Q: How can a binder grip a helical site where a few greasy side chains lie among glutamates and lysines? The target is Helicobacter GTP cyclohydrolase.

Target sequence: MKLFVCIVNYIKPLDKVEEVLPLHRAYLQECYNKGFLLASGPKNPRDGGLIIGKFKDKQEAILFSKNDPFCQKDIAEYDIIEFDAVLHSSHLNAFLS

Starting minibinder: GYEDLREEIKELIKSIESSEAKERMKKVLKILEKFVEKGEDPEEAEQDFKIALQIVRLILASQ

This is the structural model for those sequences.
Amino acid sequence: MKLFVCIVNYIKPLDKVEEVLPLHRAYLQECYNKGFLLASGPKNPRDGGLIIGKFKDKQEAILFSKNDPFCQKDIAEYDIIEFDAVLHSSHLNAFLS
Amino acid sequence: GYEDLREEIKELIKSIESSEAKERMKKVLKILEKFVEKGEDPEEAEQDFKIALQIVRLILASQ
Repeated sequence: MKLFVCIVNYIKPLDKVEEVLPLHRAYLQECYNKGFLLASGPKNPRDGGLIIGKFKDKQEAILFSKNDPFCQKDIAEYDIIEFDAVLHSSHLNAFLS
Repeated sequence: GYEDLREEIKELIKSIESSEAKERMKKVLKILEKFVEKGEDPEEAEQDFKIALQIVRLILASQ
């Protein structure tokens, strides 16, 4: 499993974002339940969000993003960045194992 | 239309084993129904219910 930061860039006004947010959160909750996601939330300023998770490879991260209701309804576009946790808190040991 | 999708979602929710996931999807369904009541475009409503159905199916596939 490899680590990814997903930058979720809103391309619609916040009122349209708010309409799809319940579907987006329900989708992410199931991904959390499956153990793929570490943390997610809106950015400050709120022009998008950030999602941190683990996937087998970038192709799996892209598939995850395409299944997000935000992408399905053209609310947001993803920038997907793989990184190596060469240094990390011990609190992440179980997630990274 | 979306009403057929809504009824299918309601039936599938009954099969969700996790009470938290079941209640979450019930709440999502109520929110989508409120958007329709407030005049959401019918094509957007149908897409919303299709997405909700996909999420319910994802839940069921993992239990």

A: It has to cover nonpolar surface while accommodating the charges. Binder helices 2 and 3 lie over the target's Pro22, Leu23, Ala26 and Tyr27, flanked by Glu19, Glu30 and Lys73. All structures and binding effects here are computed, not observed.

Q: How does changing the binder's arginine 24 to lysine, isoleucine 59 to leucine and serine 62 to aspartate affect affinity?

A: It is predicted to fall sharply. Lys24 hydrogen-bonds to target Gln29 but loses target Ala26. Leu59 still touches target Glu30, while Asp62 brings a like charge near it. Repulsion may contribute, though no substitution is isolated.

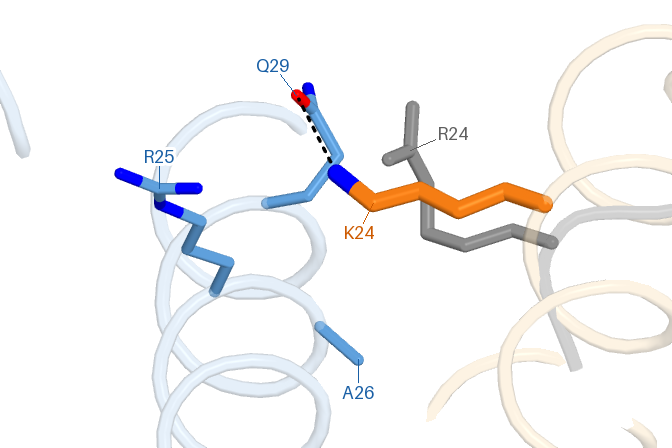
Arginine 24 to lysine near target Ala26 and Gln29, with the old side chain gray, the new orange and target residues blue. Each close-up shows one of several predicted models, with close polar atoms joined by dashes; the text goes by what most predictions agree on, which may be fewer bonds.

Q: Do leucine 32 to methionine, glutamate 44 to alanine and isoleucine 59 to valine make the binder less effective?

A: Yes, much less, by prediction. Met32 only grazes target Leu23, which Leu32 rested against. The other two positions keep similar contacts, so poorer nonpolar packing is one possible cause.

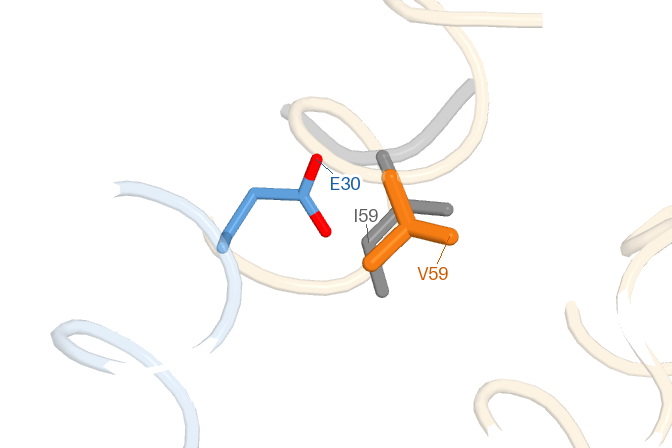
Isoleucine 59 to valine beside target Glu30.

Q: Can you tell me how binding shifts, if at all, with isoleucine 31 to histidine?

A: Predicted binding shifts upward, making this variant the incumbent, the best so far. Like isoleucine, His31 touches target Pro22, but it also lies against target Glu19 and hydrogen-bonds to its backbone. A ring that both packs and donates a hydrogen bond seems to suit this spot.

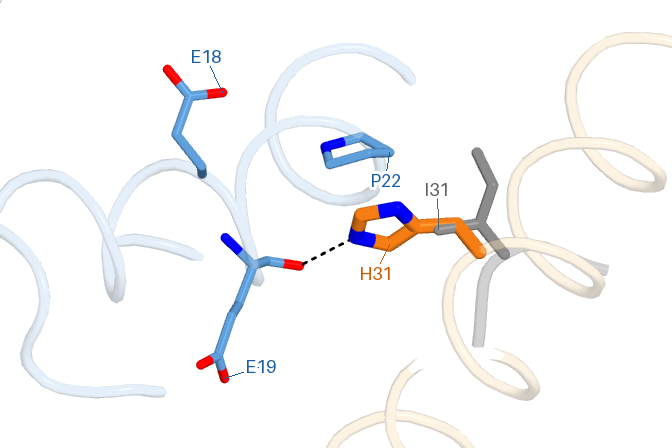
Isoleucine 31 to histidine near target Glu19 and Pro22.

Q: How do phenylalanine 35 to leucine, alanine 52 to leucine and leucine 58 to methionine change affinity?

A: They are predicted to raise it, and all three join the incumbent. Leu35 stays against target Glu19, Leu52 reaches the target's Leu23 where alanine fell short, and Met58 trades target Glu30 and Lys34 for Tyr27. Fuller nonpolar coverage may explain their joint gain.

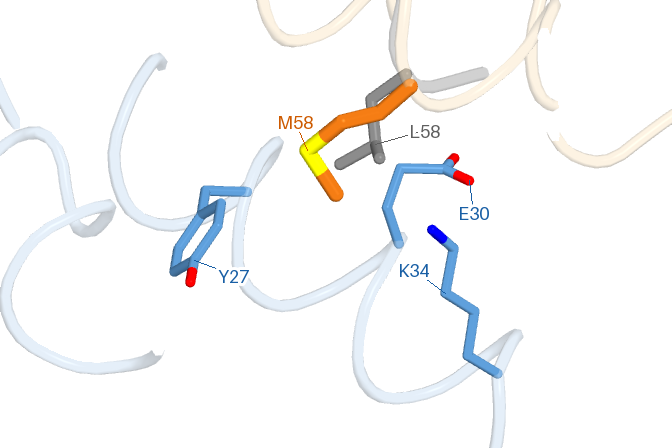
Leucine 58 to methionine among target Tyr27, Glu30 and Lys34.

Q: Does isoleucine 55 to alanine weaken binding?

A: Yes, greatly, in the prediction. Ile55 spans target Ala26 and Tyr27; alanine reaches only Ala26, and the binder shifts position. Nonpolar bulk here apparently seats helix 3.

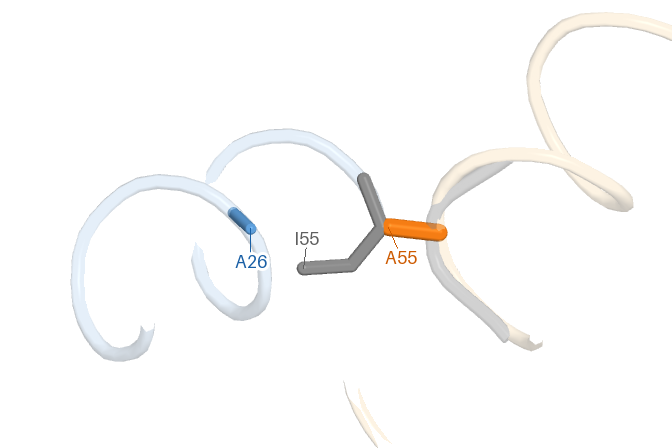
Isoleucine 55 to alanine by target Ala26, with the old binder overlaid on the new pose.

Q: Which way does binding move with histidine 31 to isoleucine?

A: Downward, as modelled. Contact with target Pro22 survives, but the hydrogen bond and packing with target Glu19 go, and binder Val28 loses target Pro22 and Leu23. This reversal supports the value of His31.

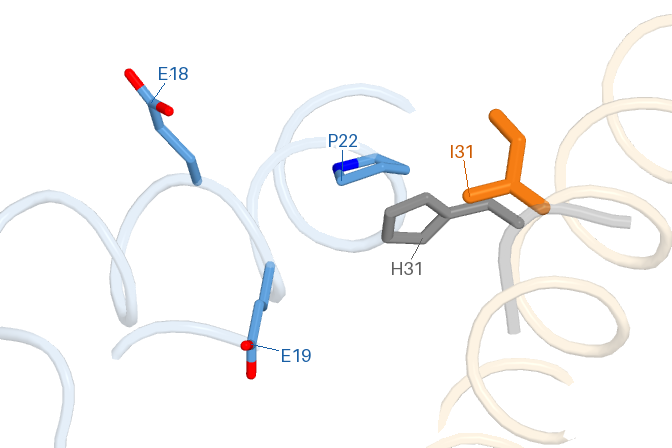
Histidine 31 to isoleucine near target Glu19 and Pro22.

Q: What does serine 19 to proline do to affinity?

A: It probably leaves it unchanged. Neither side chain makes lasting contact with the target, and the incumbent keeps serine.

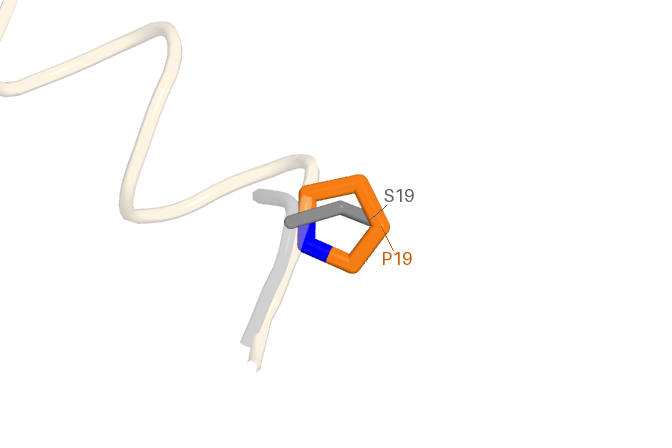
Serine 19 to proline, with no target residue close enough to draw.

Q: Do alanine 21 to tyrosine, leucine 35 to arginine and aspartate 48 to methionine impair binding?

A: Yes, the predicted loss is large. Tyr21 gains a hydrogen bond to target Asn33 and Arg35 a salt bridge to target Glu19, but binder His31 stops packing against that glutamate. Met48 adds target Val20 while giving up the salt bridge to target Lys73. The new contacts apparently fail to compensate.

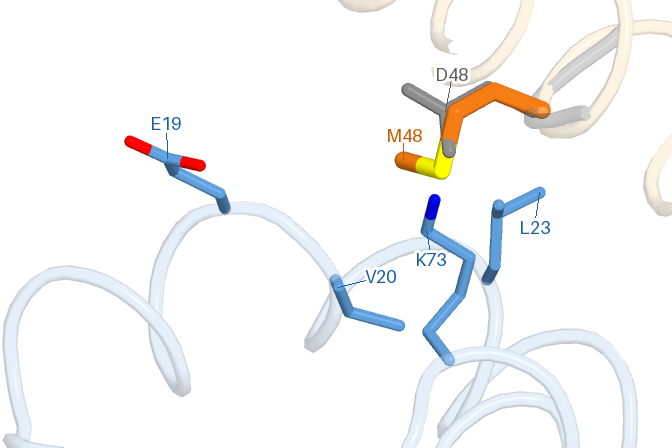
Aspartate 48 to methionine near target Val20, Leu23 and Lys73.

Q: How does binding shift with arginine 24 to leucine, glutamate 40 to aspartate and isoleucine 51 to glutamine?

A: Steeply downward, by prediction. Leu24 cannot keep arginine's salt bridge to target Glu30, and Asp40 lacks even a glancing contact. Gln51 retains target Pro69, Gln72 and Lys73 but loses Leu23. A polar amide may suit that greasy spot poorly, though the causes are entangled.

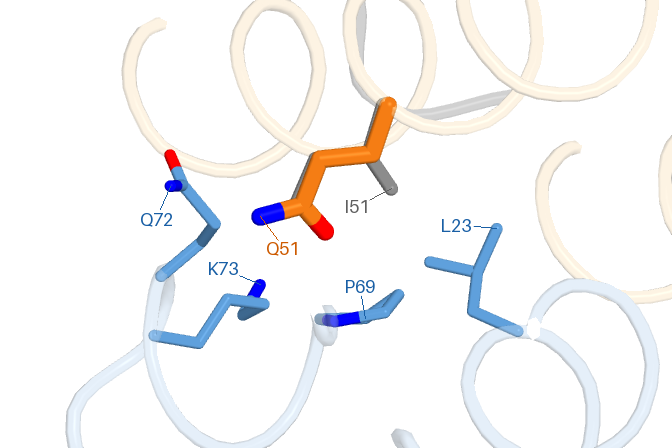
Isoleucine 51 to glutamine among target Leu23, Pro69, Gln72 and Lys73.

Q: How do glutamine 47 to leucine, aspartate 48 to threonine and glutamine 54 to asparagine affect affinity?

A: They probably lower it. Leu47 and Asn54 each lose a hydrogen bond to target Gln72. Thr48 leaves target Leu23 and swaps the salt bridge with target Lys73 for a hydrogen bond. These losses may add up.

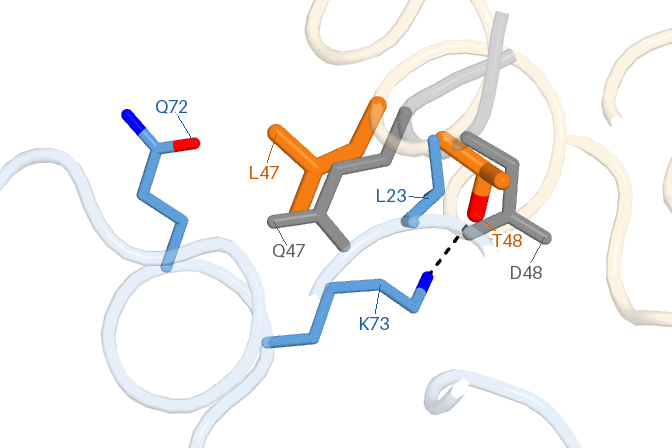
Aspartate 48 to threonine and glutamine 47 to leucine near target Leu23, Gln72 and Lys73.

Q: Is the binder less effective with glutamate 44 to histidine, glutamine 47 to tyrosine and aspartate 48 to asparagine?

A: Yes, far less, as computed. Tyr47 preserves the hydrogen bond to the backbone of target Gln72, but positions 44 and 48 both lose salt bridges to target Lys73. Removing two neighbouring acids together may be the cost.

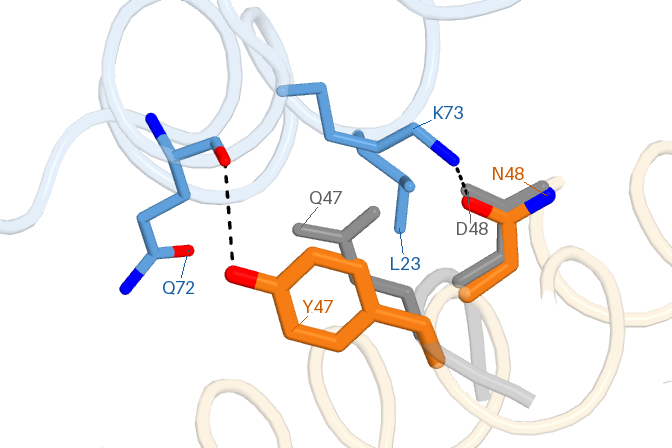
Glutamine 47 to tyrosine and aspartate 48 to asparagine near target Leu23, Gln72 and Lys73.

Q: Does binding shift with aspartate 48 to serine?

A: Not appreciably, in the prediction, so aspartate stays. Serine loses packing on target Leu23 and Lys73 but hydrogen-bonds to the lysine, as binder Gln47 now does too. This salt bridge seems replaceable while binder Glu44 remains.

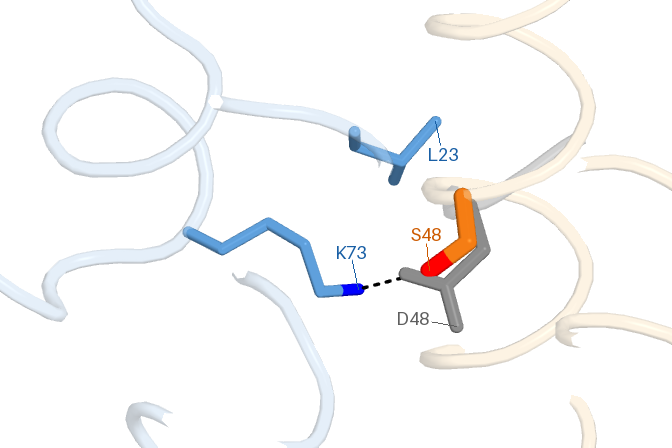
Aspartate 48 to serine near target Leu23 and Lys73.

Q: How do isoleucine 9 to valine, glutamine 47 to leucine and isoleucine 59 to leucine change affinity?

A: They are expected to raise it, and all enter the incumbent. Val9 lies away from the interface. Leu47 gives up the hydrogen bond to target Gln72 but rests against target Lys73. Leu59 stays on target Glu30, which binder Met25 now touches too. The contacts don't clearly explain the gain. Both leucines appeared in losing variants, so a group's result cannot judge each member.

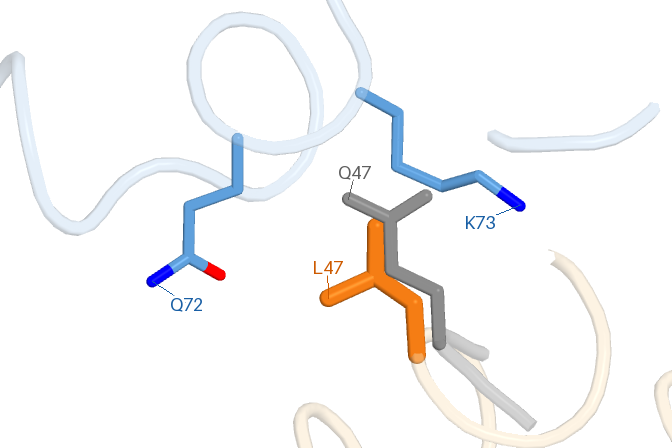
Glutamine 47 to leucine beside target Gln72 and Lys73.

Q: Does glutamate 44 to arginine weaken binding?

A: Yes, by prediction. The salt bridge to target Lys73 gives way to a glancing contact, and a positive charge near that lysine is plausibly unfavorable.

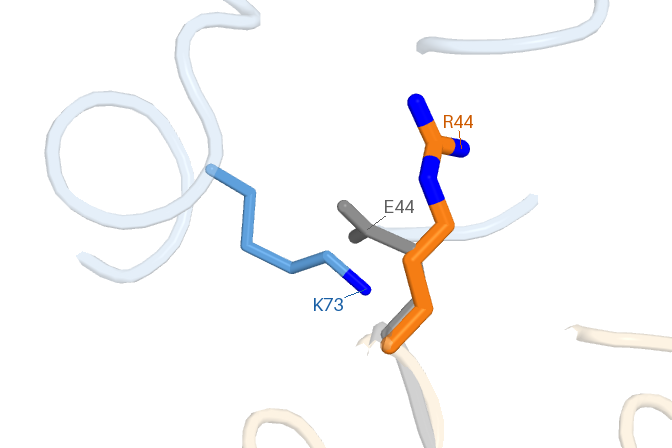
Glutamate 44 to arginine beside target Lys73.

Q: Where does binding go with leucine 5 to valine, leucine 35 to arginine and leucine 59 to isoleucine?

A: Downward, as modelled. Val5 is off the interface, and Ile59 keeps target Glu30. Arg35 again pairs with target Glu19 while binder His31 loses its packing there, hinting at competition. Binder Ile55 also loses target Leu23, so the cause is uncertain.

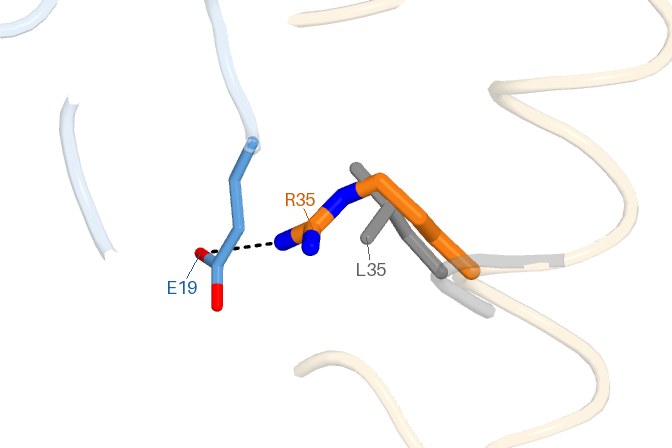
Leucine 35 to arginine beside target Glu19.

Q: How does histidine 31 to tryptophan affect affinity?

A: It probably leaves it unchanged, and histidine stays. Tryptophan also touches target Glu19 and Pro22 and hydrogen-bonds to Glu19's backbone, suggesting that a ring with an NH donor matters more than size.

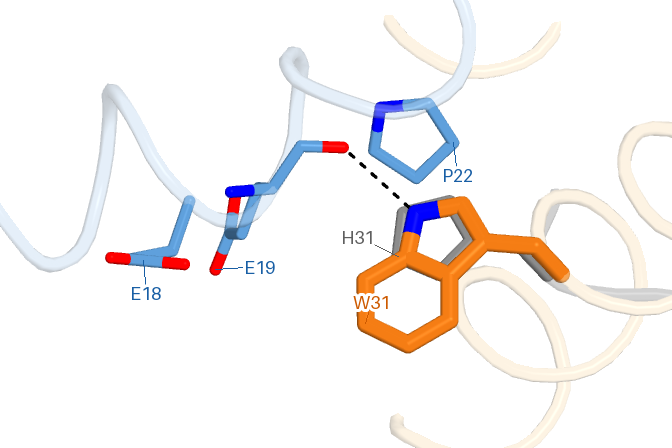
Histidine 31 to tryptophan near target Glu19 and Pro22.

Q: Does glutamate 44 to aspartate make the binder less effective?

A: No, it is predicted to be about equally effective, and glutamate stays. The shorter acid loses the salt bridge and hardly reaches target Lys73. Arginine's penalty therefore probably reflects its charge more than the missing bridge.

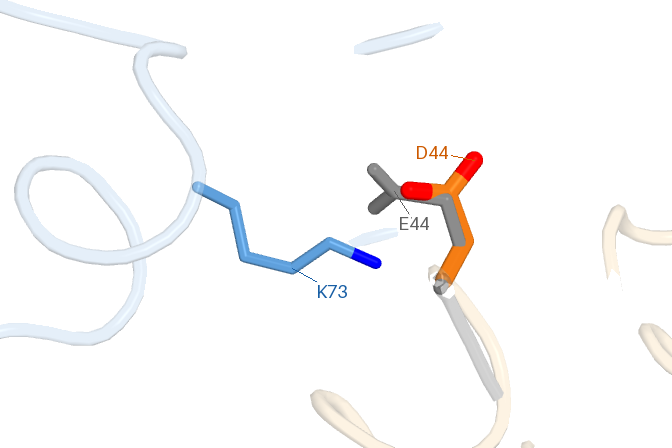
Glutamate 44 to aspartate beside target Lys73.

Q: Which design is best overall?

A: The incumbent carrying Val9, His31, Leu35, Leu47, Leu52, Met58 and Leu59. It is predicted to bind far better than the start, with a confidently modelled interface.

Final sequence: GYEDLREEVKELIKSIESSEAKERMKKVLKHLEKLVEKGEDPEEAELDFKILLQIVRMLLASQ

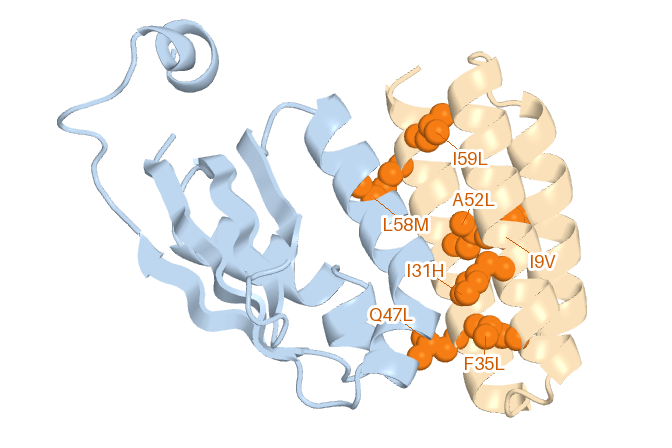
The final complex, target pale blue and binder pale orange, with side chains that differ from the start as orange spheres.

Q: What does this target want from a binder?

A: The predictions favor nonpolar coverage of target Leu23, Ala26 and Tyr27, supplied by binder Val28, Leu32, Ile51, Leu52, Ile55 and Met58, with the most direct evidence for Ile55. Binder position 31 does best with a hydrogen-bonding ring, histidine or tryptophan, against target Glu19 and Pro22. Near target Lys73, they favor an acid at binder position 44, and accept aspartate or serine at 48.

They disfavor shrinking Ile55 or putting arginine at 44. Less certainly, because these substitutions come in groups, they argue against glutamine at 51, arginine at 35, an acid at 62 near target Glu30, and removing the acids at 44 and 48 together.